Interviewer: The target is gluconokinase from a Flammeovirgaceae bacterium, and the binder is a 69-residue minibinder.

Target sequence: MKQPMKIPKVLVLMGVTCSGKTELGKILSVRLKVPFFDGDDFHSKDNIHKMKQGIPLNDGDRQTWLQYIHGLASNHSNKGAIIACSALKEKYRQVIQTSVNVEFIYLKADKRVIAQRLASRKNHFMHNSLIDSQFTALEEPKNGCIVDATQSFEINVDLIVSYLQNNL

Starting binder: QSPSVYWDEDDVPEFPLAHLRGPLSLLFKYAEEIALAPGATREEVEAFARKHGLRVERRSDGRYYLRRQ

Modelled complex:
């Protein structure tokens, strides 16, 4: 039996839409025995409506949402959790980790890969306009855990777990 | 709000049935069994289990549990 890794910190899986944050987060949750929260579940109805219409959120739209994600991270800092949240700009990441021990894990993918993944889904119009806005907004972290979103989930789980073990 | 994956005191991960997508074999690499959150009918659970070659068991807590055969 694999013993659960006790990491008293919150992991935020960040990256653009369709980078695999949700599926990787579910798998990591099982591997690390901590809860998983999908940050998109906590958007206001107004934010969801704008995104379905292909309208990018502005910083005012994000403020309440980012505060909620920060609250999740604060509430789980002792026992750990995994949160999927795009967190595309450094200032968003700073809000989330304010006075909280957070590790950001960046799922990196090229725009072409993301476009191909969205094209295989039924709701093409909304996804295409949001892809451009997300890559425009993205301020890539240069440090920390960065994984290739095109690698298998198993490889990326192993890389993340190894990273966490080596950086405690 | 409730997490997408919940862990109870028995260390069994709980998913809504609708959230079980992607590589189930990888989930079962790390967990012997998965509990299902309320909301799916018996018919939906049994159809899912048949489709993916899984055993299903309903336990005294009222939840369905999935495991590899």

What is the site like?

Designer: The binder's opening loop pairs backbone to backbone with the target's strand at Phe36. Its first helix lies against target Ile27, Val30, Phe153 and Val157, a nonpolar patch bordered by charged residues. All structures and outcomes here are computed, so experiments might disagree.

Interviewer: The starting binder is our baseline. What comes of alanine in place of Ser4 and phenylalanine in place of Tyr30?

Designer: Computed binding goes down. Ala4 loses serine's hydrogen bond to target Asp41, while Phe30 keeps tyrosine's packing partners. The lost bond may matter, but the swaps aren't separated.

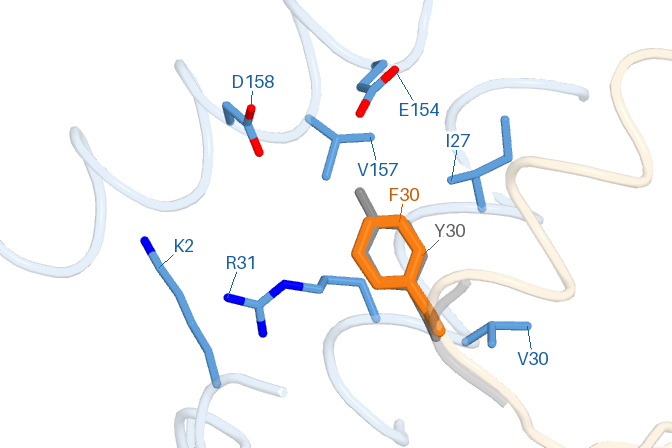
Phenylalanine in place of Tyr30 near target Ile27, Val30 and Arg31, with the old side chain gray, the new orange and target residues blue. Each close-up shows one of several predicted models, with close polar atoms joined by dashes; the description keeps to bonds found in a majority of the models.

Interviewer: Tyrosine in place of Lys29, with serine in place of Ala31?

Designer: Predicted affinity is far lower, and no reliable pose emerges. Ala31 only grazes the target, so I suspect the loss of Lys29's salt bridge to target Glu154.

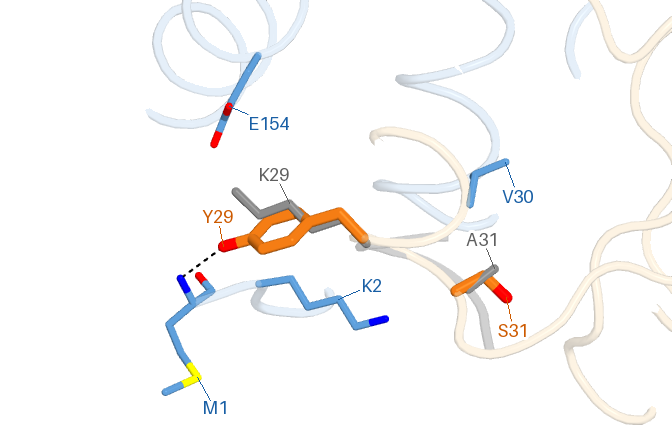
Tyrosine in place of Lys29 and serine in place of Ala31, with target Val30 and Glu154.

Interviewer: What about lysine in place of Trp7 and tyrosine in place of Leu27?

Designer: That is a much poorer predicted binder, with uncertain placement. Trp7 both packs against and hydrogen-bonds to target Ser29 and Val34, which flexible lysine may not reproduce. Tyrosine could also crowd Leu27's spot on target Ile27 and Val30.

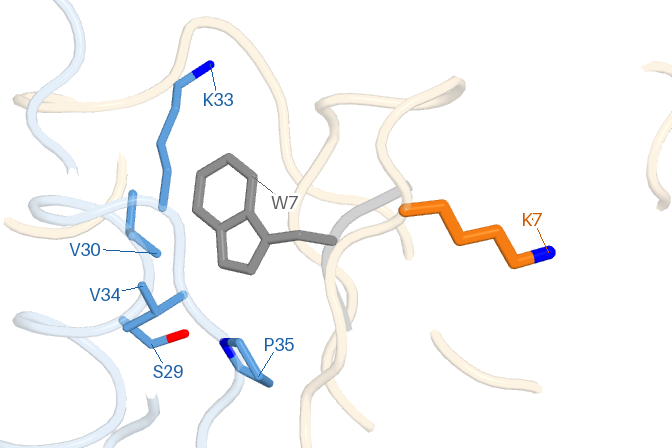
Lysine in place of Trp7, with target Ser29, Val30, Lys33 and Val34.

Interviewer: Isoleucine in place of Pro13 and aspartate in place of Pro23?

Designer: The pair is predicted to be very harmful, leaving the pose unsettled. These prolines rest on target Val30 and Phe153, respectively. Replacing them may loosen the loop, and aspartate brings charge to a nonpolar contact.

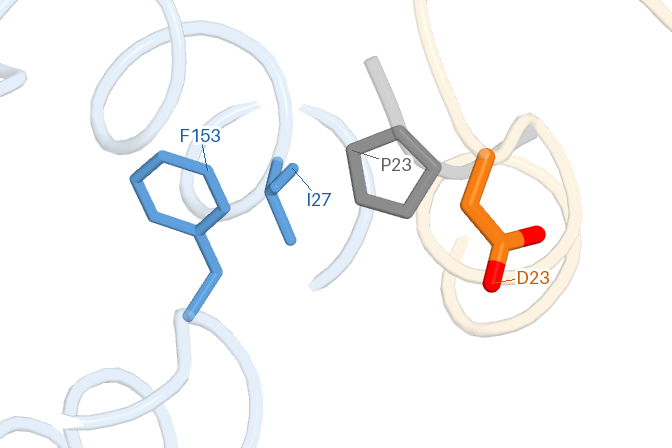
Aspartate in place of Pro23, overlaid on the baseline pose beside target Ile27 and Phe153.

Interviewer: How about alanine in place of Leu26, with phenylalanine in place of Tyr30?

Designer: Computed binding drops sharply, with no dependable pose. Phe30 also appears in the milder first trial, so suspicion falls on Ala26, probably too short to span target Ile27, Phe153 and Glu154 as leucine does.

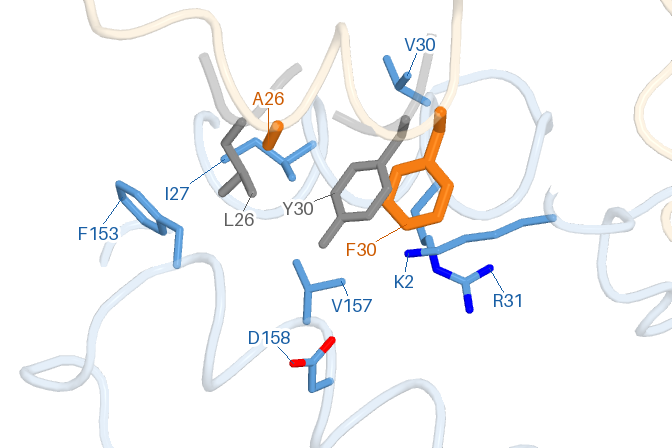
Alanine in place of Leu26 and phenylalanine in place of Tyr30, overlaid on the baseline pose near target Ile27, Val30 and Phe153.

Interviewer: Glutamine in place of His19 and methionine in place of Tyr30?

Designer: Predicted affinity is much lower, and the placement is unclear. His19 bonds to target Lys26 through its backbone, which glutamine can also do. The likelier cost is losing the ring that covers target Ile27, Val30, Arg31 and Val157.

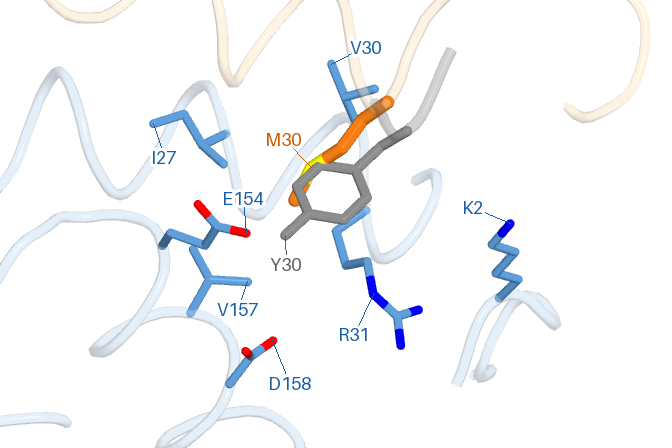
Methionine in place of Tyr30, with target Ile27, Val30, Arg31 and Val157.

Interviewer: And glutamine in place of Arg21, with threonine in place of Pro23?

Designer: It is a poorer predicted binder. Gln21 gives up a faint contact with target Glu23, while Thr23 keeps target Phe153 and adds Glu23 and Ile27. These contacts don't explain the decline.

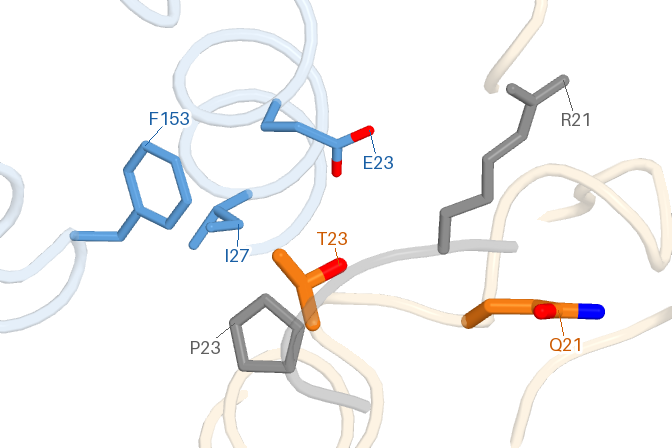
Glutamine in place of Arg21 and threonine in place of Pro23, with target Glu23, Ile27 and Phe153.

Interviewer: Valine in place of Phe15 and arginine in place of Leu27?

Designer: Computed binding falls steeply, and no pose is trustworthy. Both original side chains help cover target Val30. Valine offers less reach and arginine adds charge, so either could spoil that cover.

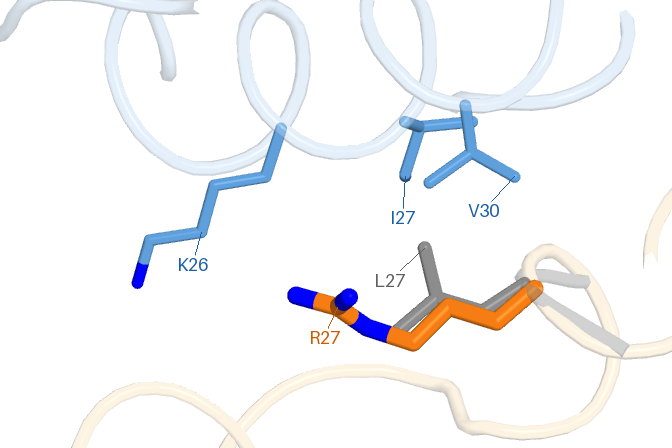
Arginine in place of Leu27, overlaid on the baseline pose beside target Lys26, Ile27 and Val30.

Interviewer: What happens with phenylalanine in place of Leu26 and isoleucine in place of Tyr30?

Designer: Predicted affinity is far lower, without a settled pose. Both newcomers are hydrophobic, which suggests the surface around target Ile27, where both originals sit, also demands a particular shape.

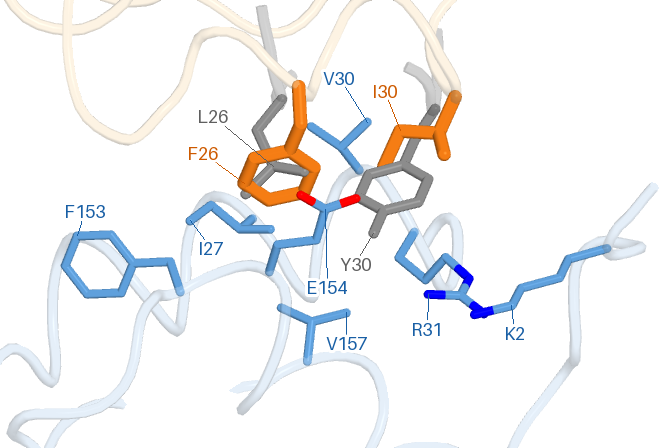
Phenylalanine in place of Leu26 and isoleucine in place of Tyr30, with target Ile27, Phe153 and Val157.

Interviewer: Asparagine in place of Arg21 and tyrosine in place of Pro23?

Designer: This is a much poorer predicted binder, and it can't be placed reliably. Arg21 hardly meets the target, so the larger cost may be trading compact, rigid proline for a bulky ring at target Phe153.

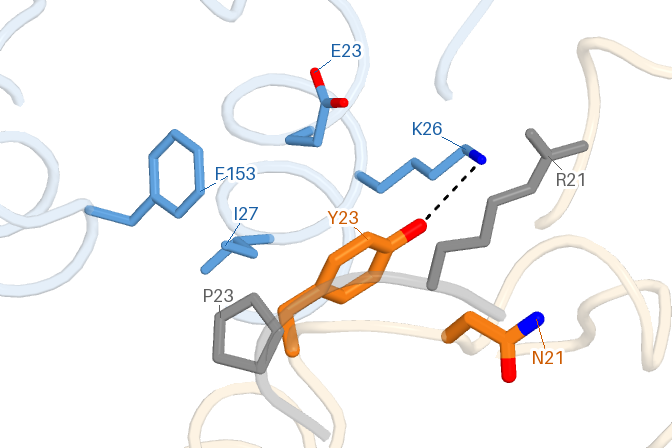
Asparagine in place of Arg21 and tyrosine in place of Pro23, with target Glu23 and Phe153.

Interviewer: Glutamate in place of Lys29, plus glycine in place of Tyr30?

Designer: Together they are predicted to be very harmful, with no credible pose. Glutamate would face target Glu154 with a like charge, while glycine removes the ring's packing and may weaken the helix.

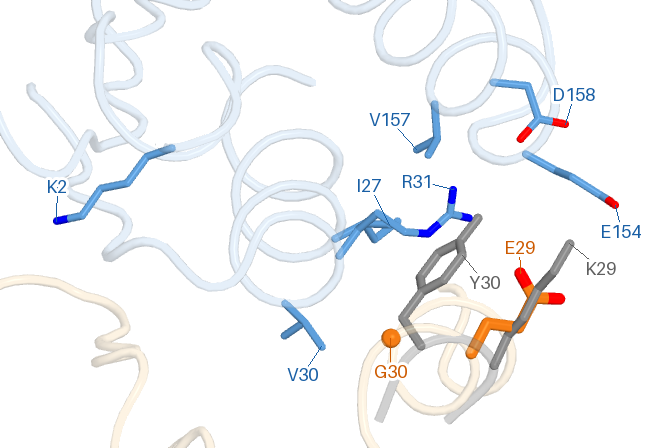
Glutamate in place of Lys29 and glycine in place of Tyr30, with target Arg31, Glu154 and Val157.

Interviewer: How about phenylalanine in place of Gln1 and methionine in place of Ser4?

Designer: Computed binding goes up, and this becomes the baseline. Phe1 settles against target Phe42 and Tyr68, which glutamine only brushes. Met4 loses the bond to target Asp41 but keeps the Phe36 pairing and reaches Thr22, Lys26 and Asp38. Broader packing probably explains the gain, though neither swap can claim it alone.

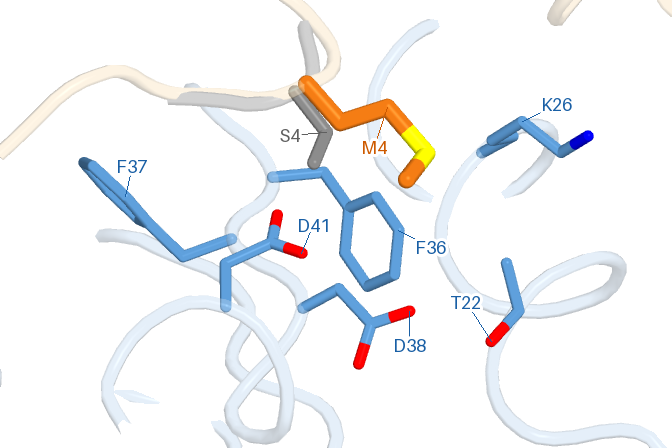
Methionine in place of Ser4, with target Thr22, Lys26, Phe36, Asp38 and Asp41.

Interviewer: Phenylalanine in place of Val5 and methionine in place of Leu27?

Designer: Predicted affinity is much lower, and the binder shifts. Phe5 loses valine's packing and its backbone bond to target Phe36, while Met27 keeps target Val30 but loses Ile27. The ring may be too large to fit beside the strand.

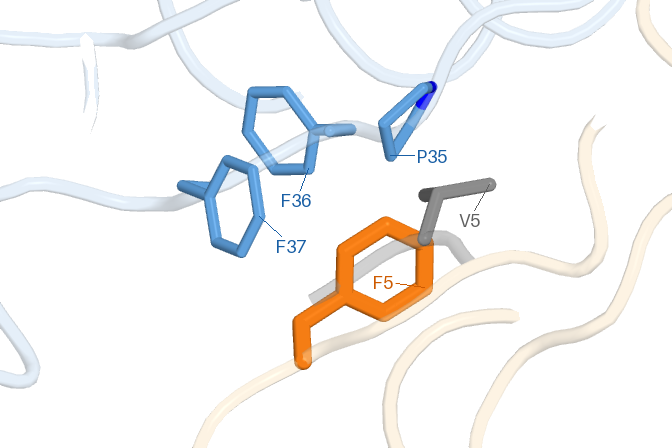
Phenylalanine in place of Val5, with the binders overlaid near target Pro35, Phe36 and Phe37.

Interviewer: Valine in place of Phe1, with glutamine in place of His19?

Designer: That is a better predicted binder, so both swaps join Met4 in the baseline. Val1 keeps target Phe42 and Tyr68 and adds Phe37. Gln19 retains the backbone bond to target Lys26 and also bonds to it through its side chain. Either or both could be responsible.

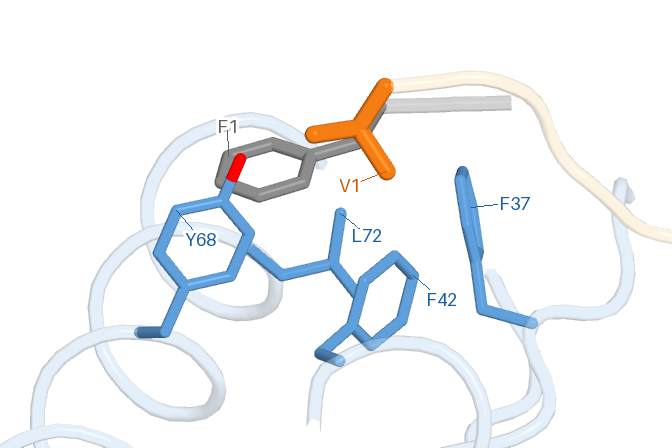
Valine in place of Phe1, with target Phe37, Phe42 and Tyr68.

Interviewer: Threonine in place of Val1 and glycine in place of Ala31?

Designer: Computed binding goes down sharply, and the pose moves. Thr1 leaves the target's aromatic cluster, and Met4 loses target Thr22 and Lys26. Threonine is about valine's size, so its polarity is a plausible cause, though glycine could also loosen the binder.

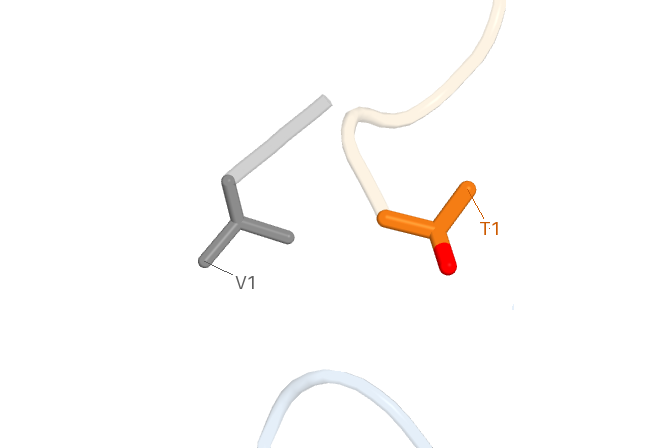
Threonine in place of Val1, with the binders overlaid.

Interviewer: What about alanine in place of both Phe15 and Glu32?

Designer: Predicted affinity is far lower, with the binder repositioned. Ala15 loses the ring's contacts with target Lys26 and Val30. Binder position 32 has no stable contact either way, making the missing ring the likelier cause.

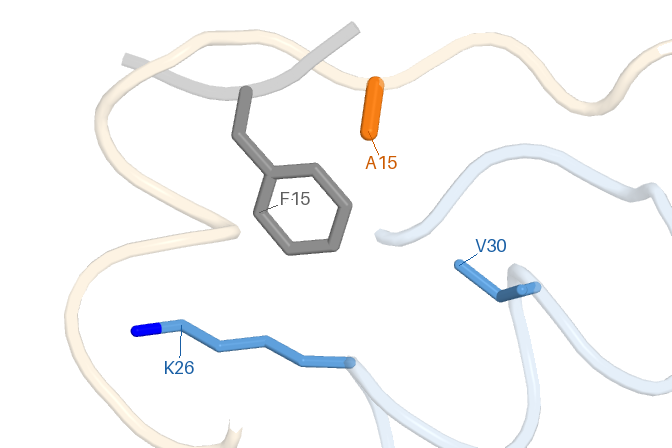
Alanine in place of Phe15, with target Lys26 and Val30.

Interviewer: Glutamate in place of Met4 and tyrosine in place of Pro13?

Designer: The combination is predicted to be very harmful. The pose changes and Glu4 loses methionine's contacts, including the strand pairing, while Tyr13 still meets target Val30. Repulsion from target Asp38 and Asp41 may contribute.

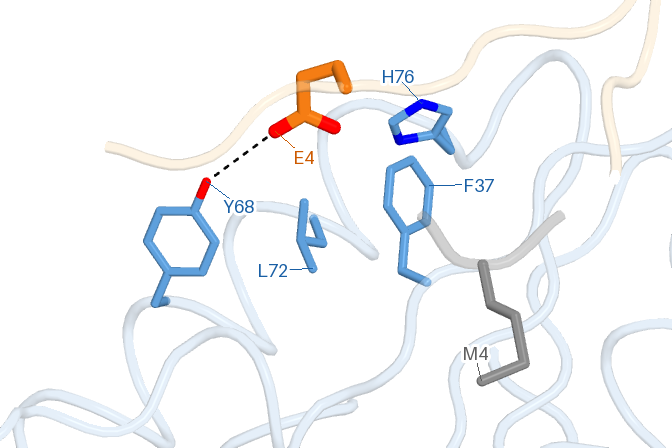
Glutamate in place of Met4, with the binders overlaid near target Phe37, Tyr68 and Leu72.

Interviewer: Tryptophan in place of Val1 and alanine in place of Leu26?

Designer: It is a much poorer predicted binder. Trp1 loses target Phe37, Ala26 loses target Phe153 and Glu154, and binder Leu27 slips off target Val30. Both trials with Ala26 fare badly, which points toward that swap without isolating it.

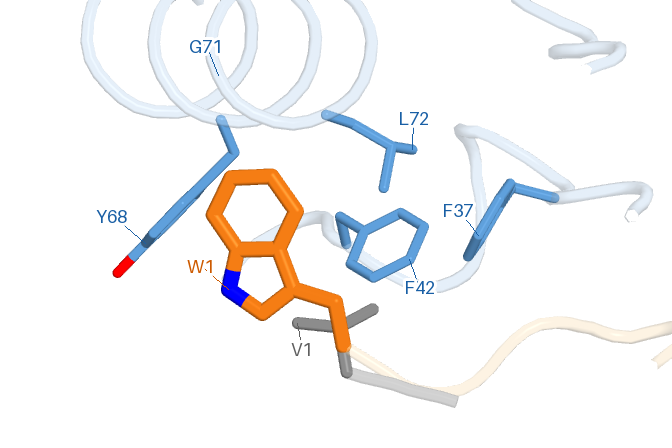
Tryptophan in place of Val1, with target Phe37, Phe42 and Tyr68.

Interviewer: Which design comes out best overall?

Designer: The one with valine in place of Gln1, methionine in place of Ser4 and glutamine in place of His19. Its predicted affinity is far higher than the starting binder's, and its interface is modelled with confidence.

Final binder: VSPMVYWDEDDVPEFPLAQLRGPLSLLFKYAEEIALAPGATREEVEAFARKHGLRVERRSDGRYYLRRQ

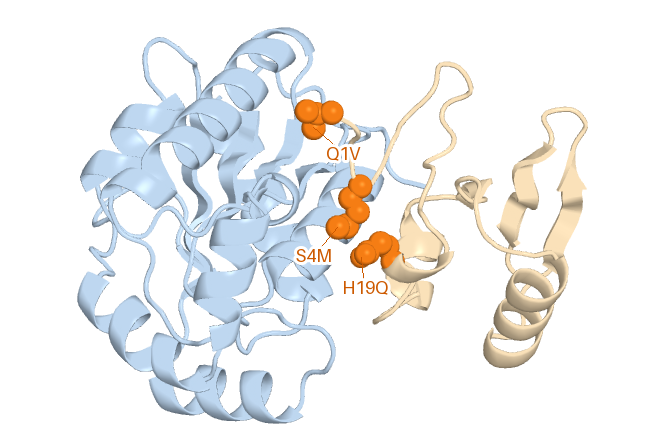
The final complex, with the target pale blue, the binder pale orange and side chains changed from the start as orange spheres.

Interviewer: So what does this target want from a binder?

Designer: Along the strand, the predictions favor compact, nonpolar Val1 against the target's aromatic cluster, with long, uncharged Met4 and small Val5 pairing with target Phe36. Over the helices, they favor aromatic Trp7, Phe15 and Tyr30, leucines at binder positions 26 and 27, and prolines at 13 and 23. At the edges, Gln19 offers a hydrogen bond to target Lys26, and Lys29 a positive charge to target Glu154.

They disfavor polar or charged groups at nonpolar contacts, acids beside the target's acids, shrinking the main packing residues, and bulky rings at binder positions 5 and 23. Because the swaps come in pairs, each single-position preference remains an inference.